User: The target is a DUF2922 domain-containing protein from Lacticaseibacillus nasuensis: MQTLQLIFTDTNGGRRVLSLARAEAPDADVIRQAMQAIADTKLFKKDDNVIYATPVAANGVVTETHALYLA

The starting binder is a nanobody: QVQLVESGGGLVQAGASLRLSCAASGSVFDAELYLVGWYRQAPGKQRELVAAILSADGSINYADSVKGRFTISRDRAKNMVYLQMNSLKPEDTAVYYCNFQWMLGGTFSSSWGQGTQVTVSS

How does it sit on the target?

Expert: The structures here are computed, not measured, so every effect on binding is a prediction. Numbering is sequential along each chain, with no antibody scheme.

The interface is mostly hydrophobic. In the binder's CDR2 loop, Leu54 nestles among target Leu18, Ile38, Phe44 and Tyr52, while binder Ala52, Ser59 and Asn61 also meet that phenylalanine. Binder Asp57 hydrogen-bonds to target Tyr52. From CDR1, Leu35 touches target Ala37, Thr41 and Phe44, and from CDR3, Phe108 lies along a target helix at Gln33, Ala34 and Ala37.

User: Does binding get better or worse with the binder mutations p.Leu33Met, p.Ala56Leu, p.Asn61His and p.Met103Tyr?

Expert: Far worse, the prediction says. Originally, binder Leu33 touches target Leu20 and Ile38, and binder Met103 touches target Pro26 and Val30. The variant has no reliable placement, so crowding by longer or bulkier side chains is only a guess.

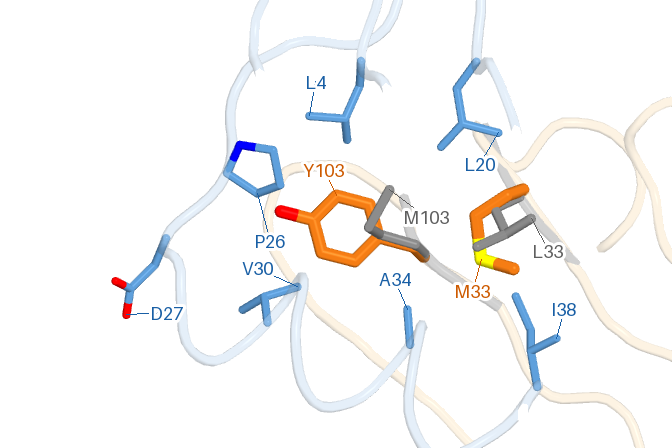
Mutations p.Leu33Met and p.Met103Tyr overlaid on the earlier pose near target Leu20, Pro26, Val30 and Ile38, with old side chains gray, new ones orange and target residues blue. These views use one predicted model apiece and draw its polar contacts as dashes; the text counts only contacts that most of the models share.

User: Does the variant with p.Leu54Glu, p.Ser59Glu, p.Thr107Arg and p.Phe108Tyr improve on the start?

Expert: No, predicted binding declines sharply, and no dependable pose emerges. Binder positions 54 and 59 both adjoin target Phe44 in the start, and burying carboxylates there could be costly, though none of the mutations is isolated.

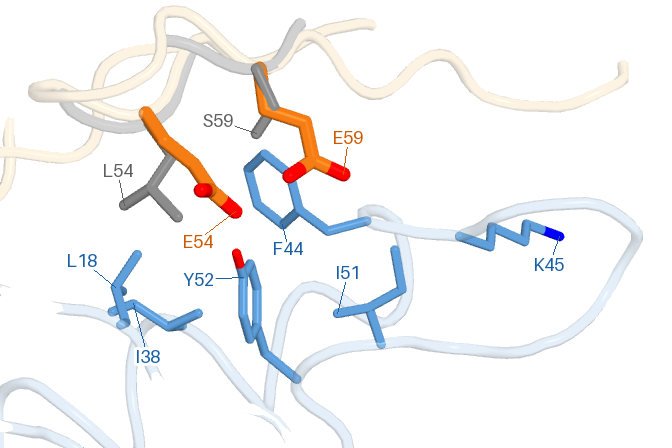
Mutations p.Leu54Glu and p.Ser59Glu overlaid on the earlier pose near target Leu18, Phe44 and Tyr52.

User: Would p.Glu32Ser with p.Gly106Tyr tighten or loosen the grip?

Expert: Loosen it, as modelled. Binder Tyr106 rests on target Pro26, which glycine only grazes, while binder Ser32 loses faint contacts with target Ala23 and Glu24. These small shifts don't clearly explain the decline.

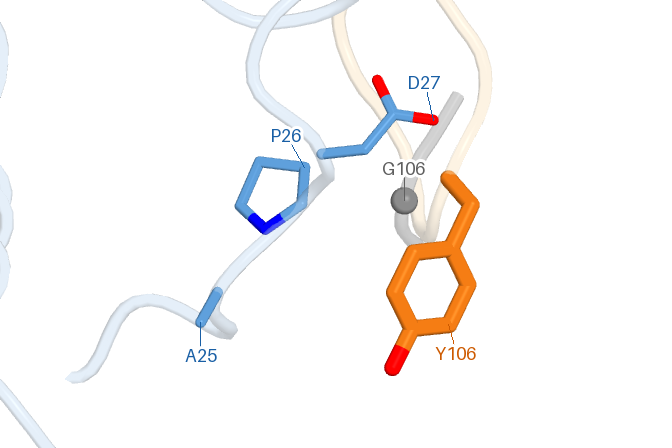
Mutation p.Gly106Tyr beside target Ala25, Pro26 and Asp27.

User: Do p.Glu32Asp and p.Ile53Tyr strengthen the hold?

Expert: Yes, predicted binding strengthens, and this variant becomes the working design, the base for further mutations. The contacts offer little explanation: binder Asp32 keeps the negative charge on a shorter side chain and just brushes target Leu20, while binder residue 53 skims target Phe44 before and after.

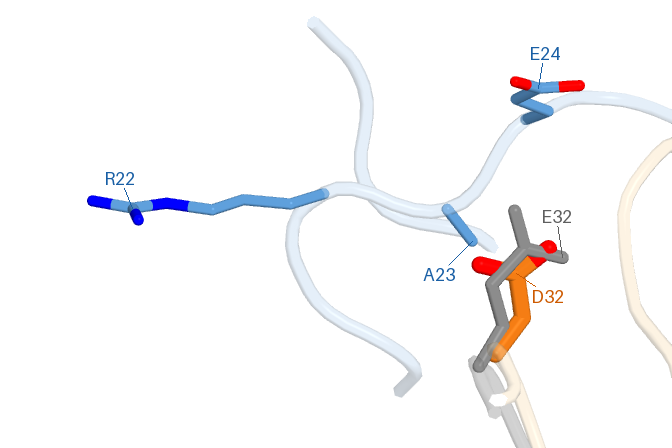
Mutation p.Glu32Asp near target Arg22, Ala23 and Glu24.

User: Is binding better or worse with p.Leu35Ile and p.Thr107Ser?

Expert: Most likely neither, by prediction, so neither mutation is kept. Binder Ile35 retains target Ala37 and trades target Thr41 and Phe44 for Ile38, plausibly an even exchange of nonpolar contact. Binder residue 107 still hardly reaches target Val30.

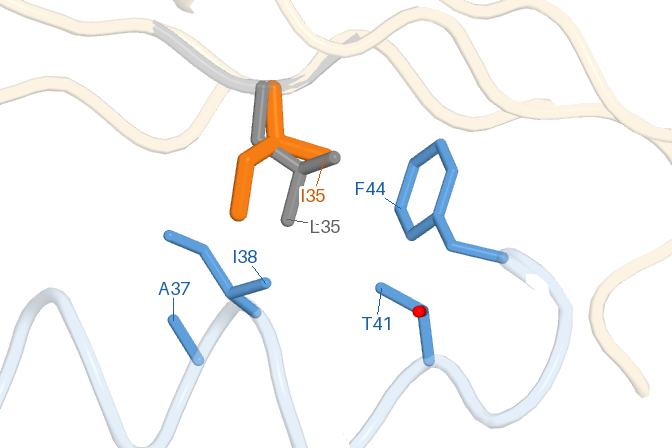
Mutation p.Leu35Ile among target Ala37, Ile38, Thr41 and Phe44.

User: Compared with the working design, do p.Tyr53Ile and p.Leu104Arg improve binding?

Expert: No, computed binding declines. Binder residue 53 stays at the fringe of target Phe44, and binder residue 104 has no lasting target contact in either form, so the contacts leave this unexplained.

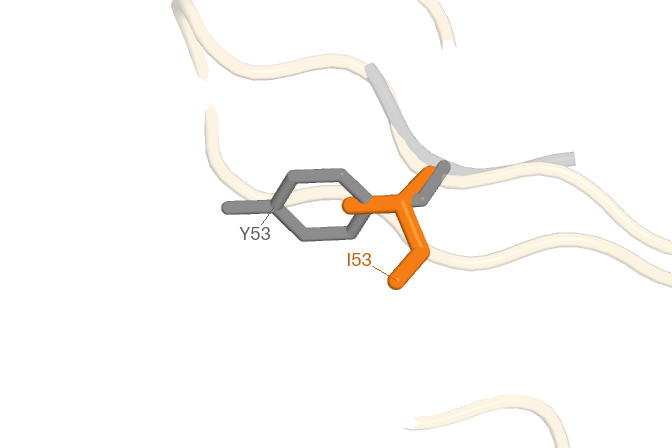
Mutation p.Tyr53Ile, with no target residue close enough to draw.

User: Would p.Asn61Arg and p.Phe108His tighten or loosen the grip?

Expert: Loosen it greatly, in the prediction. Binder Arg61 keeps target Leu43 and Phe44, but binder His108 loses target Ala37, retaining Gln33 and Ala34. The smaller, more polar ring may cover the helix poorly, or arginine's charge may be unwelcome beside hydrophobic residues. A new contact between binder Met103 and target Ile31 apparently cannot compensate.

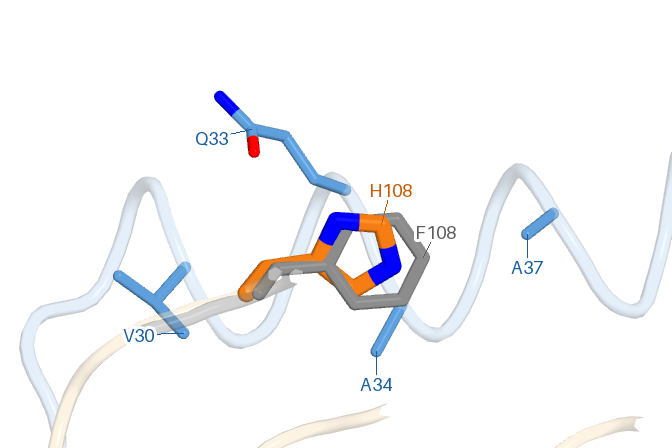
Mutation p.Phe108His beside target Gln33, Ala34 and Ala37.

User: Does pairing p.Leu35Arg with p.Asn61His strengthen the hold?

Expert: No, binding is expected to be much weaker, and the variant's placement is uncertain. Arginine would bring a long, charged side chain where binder Leu35 meets target Ala37, Thr41 and Phe44. That seems a poor match, but the histidine may contribute too.

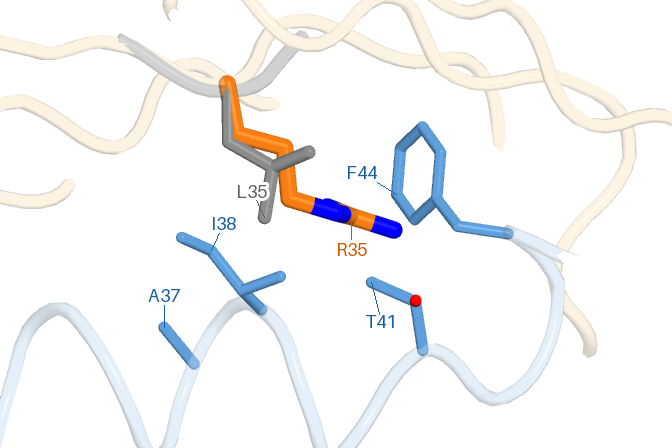
Mutation p.Leu35Arg overlaid on the earlier pose near target Ala37, Thr41 and Phe44.

User: Does binding get better or worse with p.Leu54Glu alone?

Expert: Far worse, as computed, with no trustworthy pose. Binder Leu54 fills a hydrophobic patch formed by target Leu18, Ile38, Phe44 and Tyr52. In this design, glutamate probably sacrifices that packing and pays to shed water from its charge.

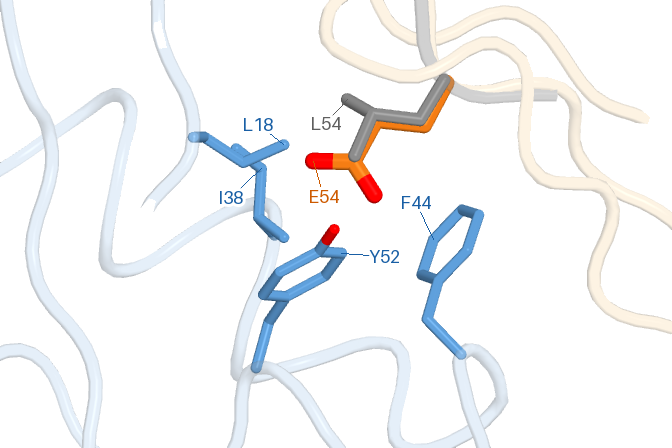
Mutation p.Leu54Glu overlaid on the earlier pose among target Leu18, Ile38, Phe44 and Tyr52.

User: Does combining p.Leu54Glu, p.Asn61Ala, p.Gly106Asn and p.Phe108Trp improve on the working design?

Expert: Yes, predicted binding improves, and all four mutations enter the working design. Where glycine makes only glancing contact, binder Asn106 hydrogen-bonds to the side chain and backbone of target Asp27. Binder Trp108 spreads a larger ring over the same helix residues, and binder Ala61 keeps target Leu43 and Phe44 with a small nonpolar group. Elsewhere, binder Asp32 gains a salt bridge to target Arg22, while binder Leu33 leaves target Leu20.

Binder Glu54 keeps target Leu18 and Phe44 but loses Ile38 and Tyr52. The other three mutations presumably outweigh that cost, though their shares are unknown.

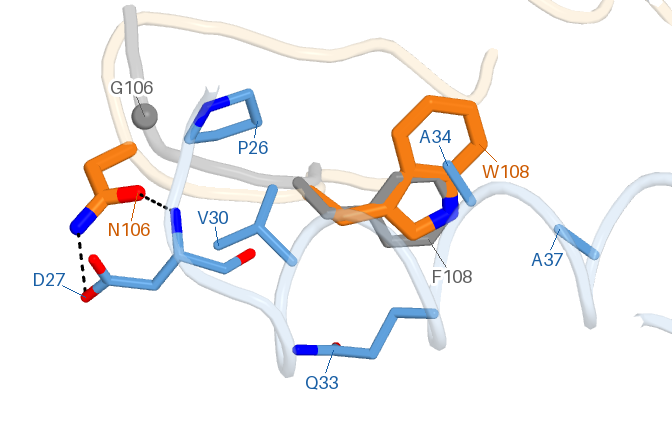
Mutations p.Phe108Trp and p.Gly106Asn near target Pro26, Asp27, Gln33, Ala34 and Ala37.

User: Would p.Leu35Ile, p.Asp57Gly, p.Ser59Arg and p.Gly105Trp tighten or loosen the grip?

Expert: Likely neither, as modelled, so the working design stands. The hydrogen bond from binder Asp57 to target Tyr52 disappears, but binder Arg59 and Glu54 each form one, with the arginine near the like charge of target Lys46. Binder Ile35 loses target Thr41 and Phe44, and binder residue 105 keeps its backbone hydrogen bond to target Arg22. Gains and losses may cancel.

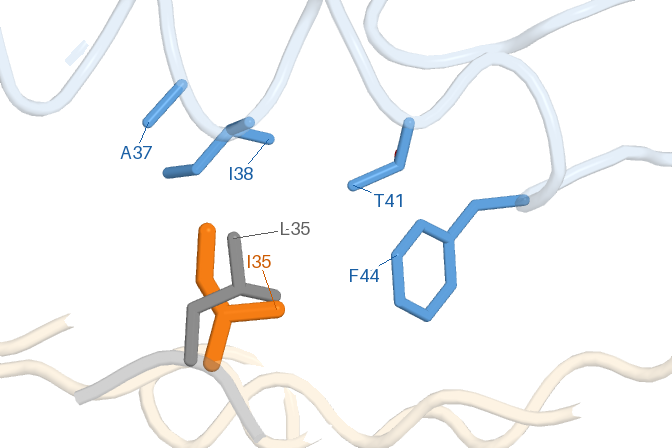
Mutation p.Leu35Ile beside target Ala37, Ile38, Thr41 and Phe44.

User: Does p.Glu54Leu strengthen the hold?

Expert: Yes, it strengthens predicted binding and joins the working design. Binder Leu54 regains target Ile38 and Tyr52 alongside Leu18 and Phe44. As a lone mutation, it indicates that glutamate is merely tolerated here, probably because an uncharged, branched side chain fills the patch better.

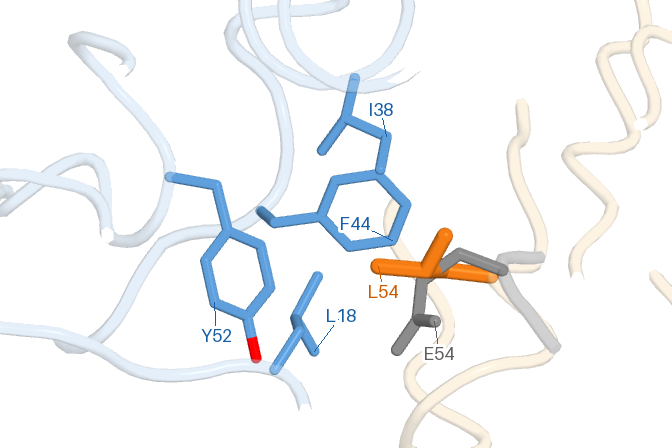
Mutation p.Glu54Leu among target Leu18, Ile38, Phe44 and Tyr52.

User: Is binding better or worse with p.Asp32Ala, p.Leu35Phe, p.Ala52Ser and p.Ala61Trp?

Expert: Much worse, by prediction. Binder Ala32 cannot form the salt bridge to target Arg22, and binder Gly105 loses its hydrogen bond there too. Binder positions 35, 52 and 59 all come away from target Phe44, perhaps because the two new aromatic rings prop the surfaces apart.

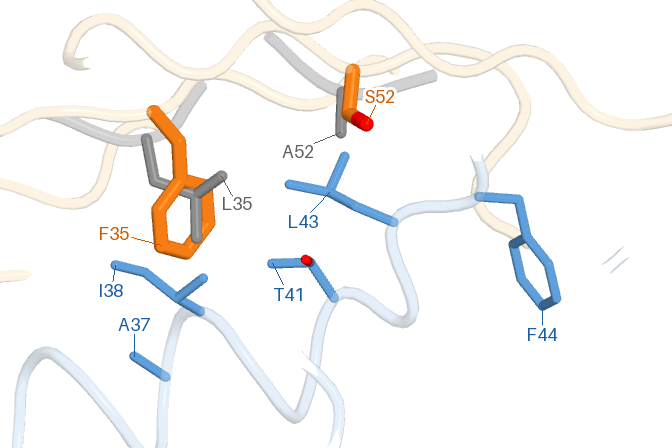
Mutations p.Leu35Phe and p.Ala52Ser near target Thr41, Leu43 and Phe44.

User: Does p.Leu54Thr improve on the working design?

Expert: No, computed binding falls steeply. Binder Thr54 retains target Phe44 but loses Leu18, Ile38 and Tyr52. Being uncharged is apparently insufficient: threonine seems too short and polar to span the patch.

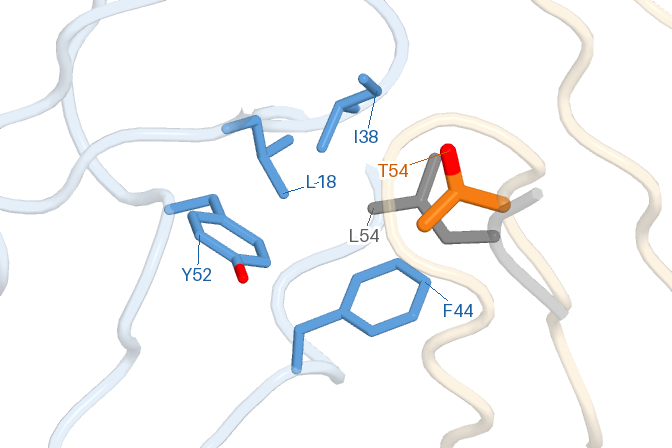
Mutation p.Leu54Thr among target Leu18, Ile38, Phe44 and Tyr52.

User: Would p.Ala56Ile and p.Ala61Ile tighten or loosen the grip?

Expert: Loosen it greatly, the prediction says. Binder Ile56 reaches beyond target Leu18 to Ser19 and Leu20, and binder Ile61 keeps alanine's partners. However, binder Leu54 loses target Leu18, and binder Ala52 loses target Phe44. Extra bulk may add contacts at the edge while disturbing the center.

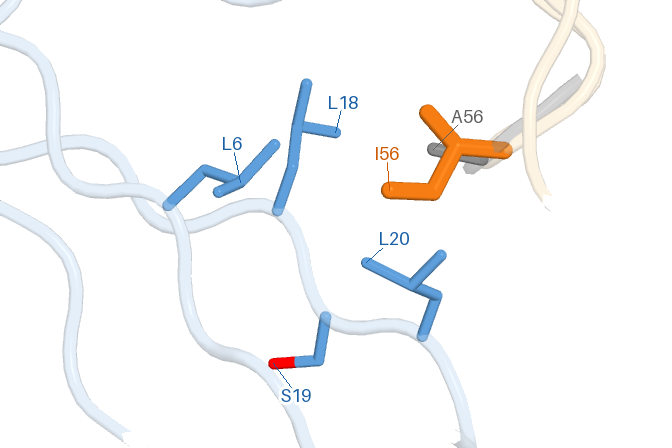
Mutation p.Ala56Ile beside target Leu18, Ser19 and Leu20.

User: Does p.Thr107Ser alone strengthen the hold?

Expert: No, predicted binding stays roughly where it is, and the working design keeps threonine. Either side chain only grazes target Val30, so the methyl group that distinguishes them probably matters little.

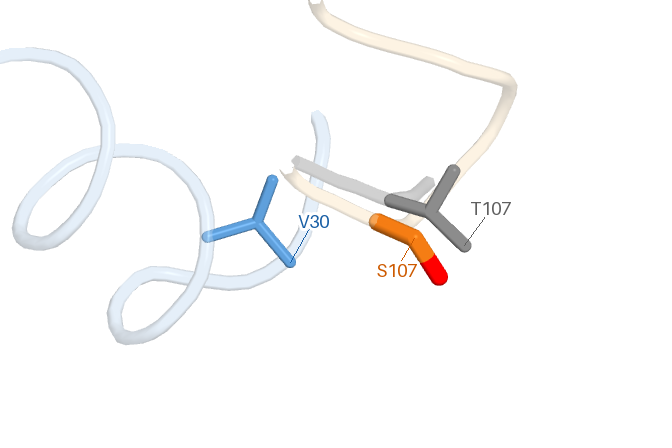
Mutation p.Thr107Ser near target Val30.

User: Does binding get better or worse with p.Leu35Ile, p.Tyr53Ile, p.Ala56Val and p.Trp108Phe?

Expert: Most likely neither, as computed, so none is carried forward. Binder Phe108 covers the same helix residues as tryptophan, binder Val56 stays on target Leu18, and binder Ile35 swaps target Phe44 for Ile38. Binder Leu33 and Met103 both gain target Ala34, possibly offsetting small losses. In this combination, the binder's Tyr53 and Trp108 both appear replaceable.

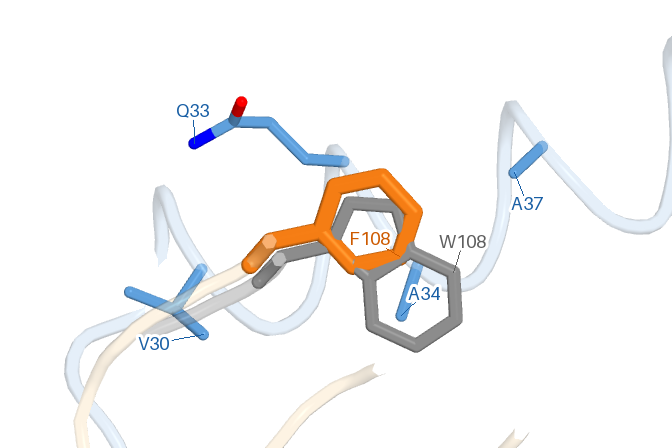
Mutation p.Trp108Phe beside target Gln33, Ala34 and Ala37.

User: Do p.Ala52Asn and p.Ala61Val improve on the working design?

Expert: No, modelled binding declines sharply. Binder Asn52 leaves target Phe44 and scarcely reaches Thr41, while binder Val61 still meets target Leu43 and Phe44. The space around that aromatic ring may suit only small side chains, though either mutation could be responsible.

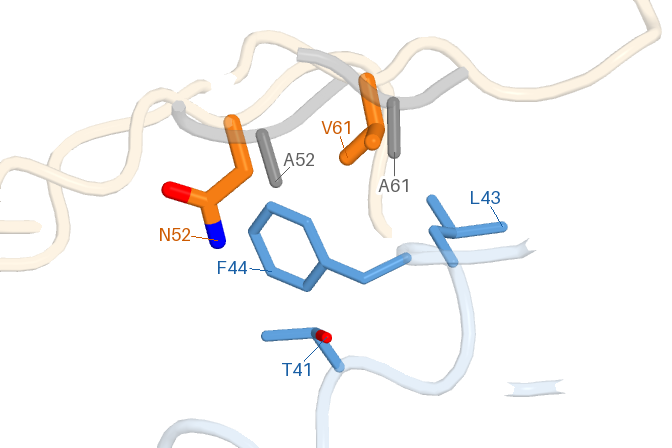
Mutations p.Ala61Val and p.Ala52Asn near target Thr41, Leu43 and Phe44.

User: Would p.Leu35Met and p.Leu54Met tighten or loosen the grip?

Expert: Loosen it, by prediction. Binder Met35 trades target Phe44 for Ile38, and binder Met54 loses target Tyr52. Both remain hydrophobic, so shape may matter: flexible, unbranched methionine could fit less snugly than leucine at one or both sites.

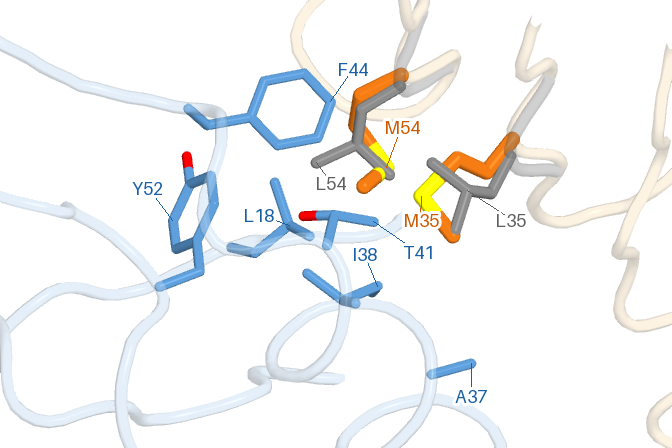
Mutations p.Leu35Met and p.Leu54Met among target Leu18, Ala37, Ile38, Phe44 and Tyr52.

User: Which design is best overall?

Expert: The working design that results from p.Glu54Leu, which is predicted to bind far better than the start: QVQLVESGGGLVQAGASLRLSCAASGSVFDADLYLVGWYRQAPGKQRELVAAYLSADGSIAYADSVKGRFTISRDRAKNMVYLQMNSLKPEDTAVYYCNFQWMLGNTWSSSWGQGTQVTVSS

It carries p.Glu32Asp, p.Ile53Tyr, p.Asn61Ala, p.Gly106Asn and p.Phe108Trp, and its interface is modelled with confidence.

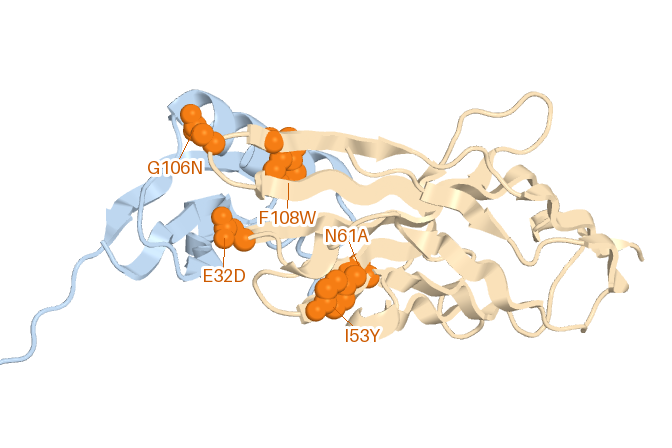
The whole final complex, with the target pale blue, the binder pale orange and side chains that differ from the start as orange spheres.

User: What does this target want from a binder?

Expert: The predictions favor a closely fitted hydrophobic center around target Phe44. The clearest preference is for leucine at binder position 54, which beats glutamate and threonine in single mutations. Binder position 35 suits leucine or isoleucine, and positions 52 and 61 appear to suit alanine. At binder position 108, tryptophan or phenylalanine covers the target helix.

Around that center, the favored design has polar links: binder Asp32 and the Gly105 backbone to target Arg22, binder Asn106 to target Asp27, and binder Asp57 to target Tyr52. Their separate contributions remain unknown.

The predictions argue against a charged or short polar side chain at binder position 54. Less certainly, since these mutations come in groups, they also disfavor arginine or phenylalanine at binder position 35, histidine at 108, and added bulk at 52 and 61.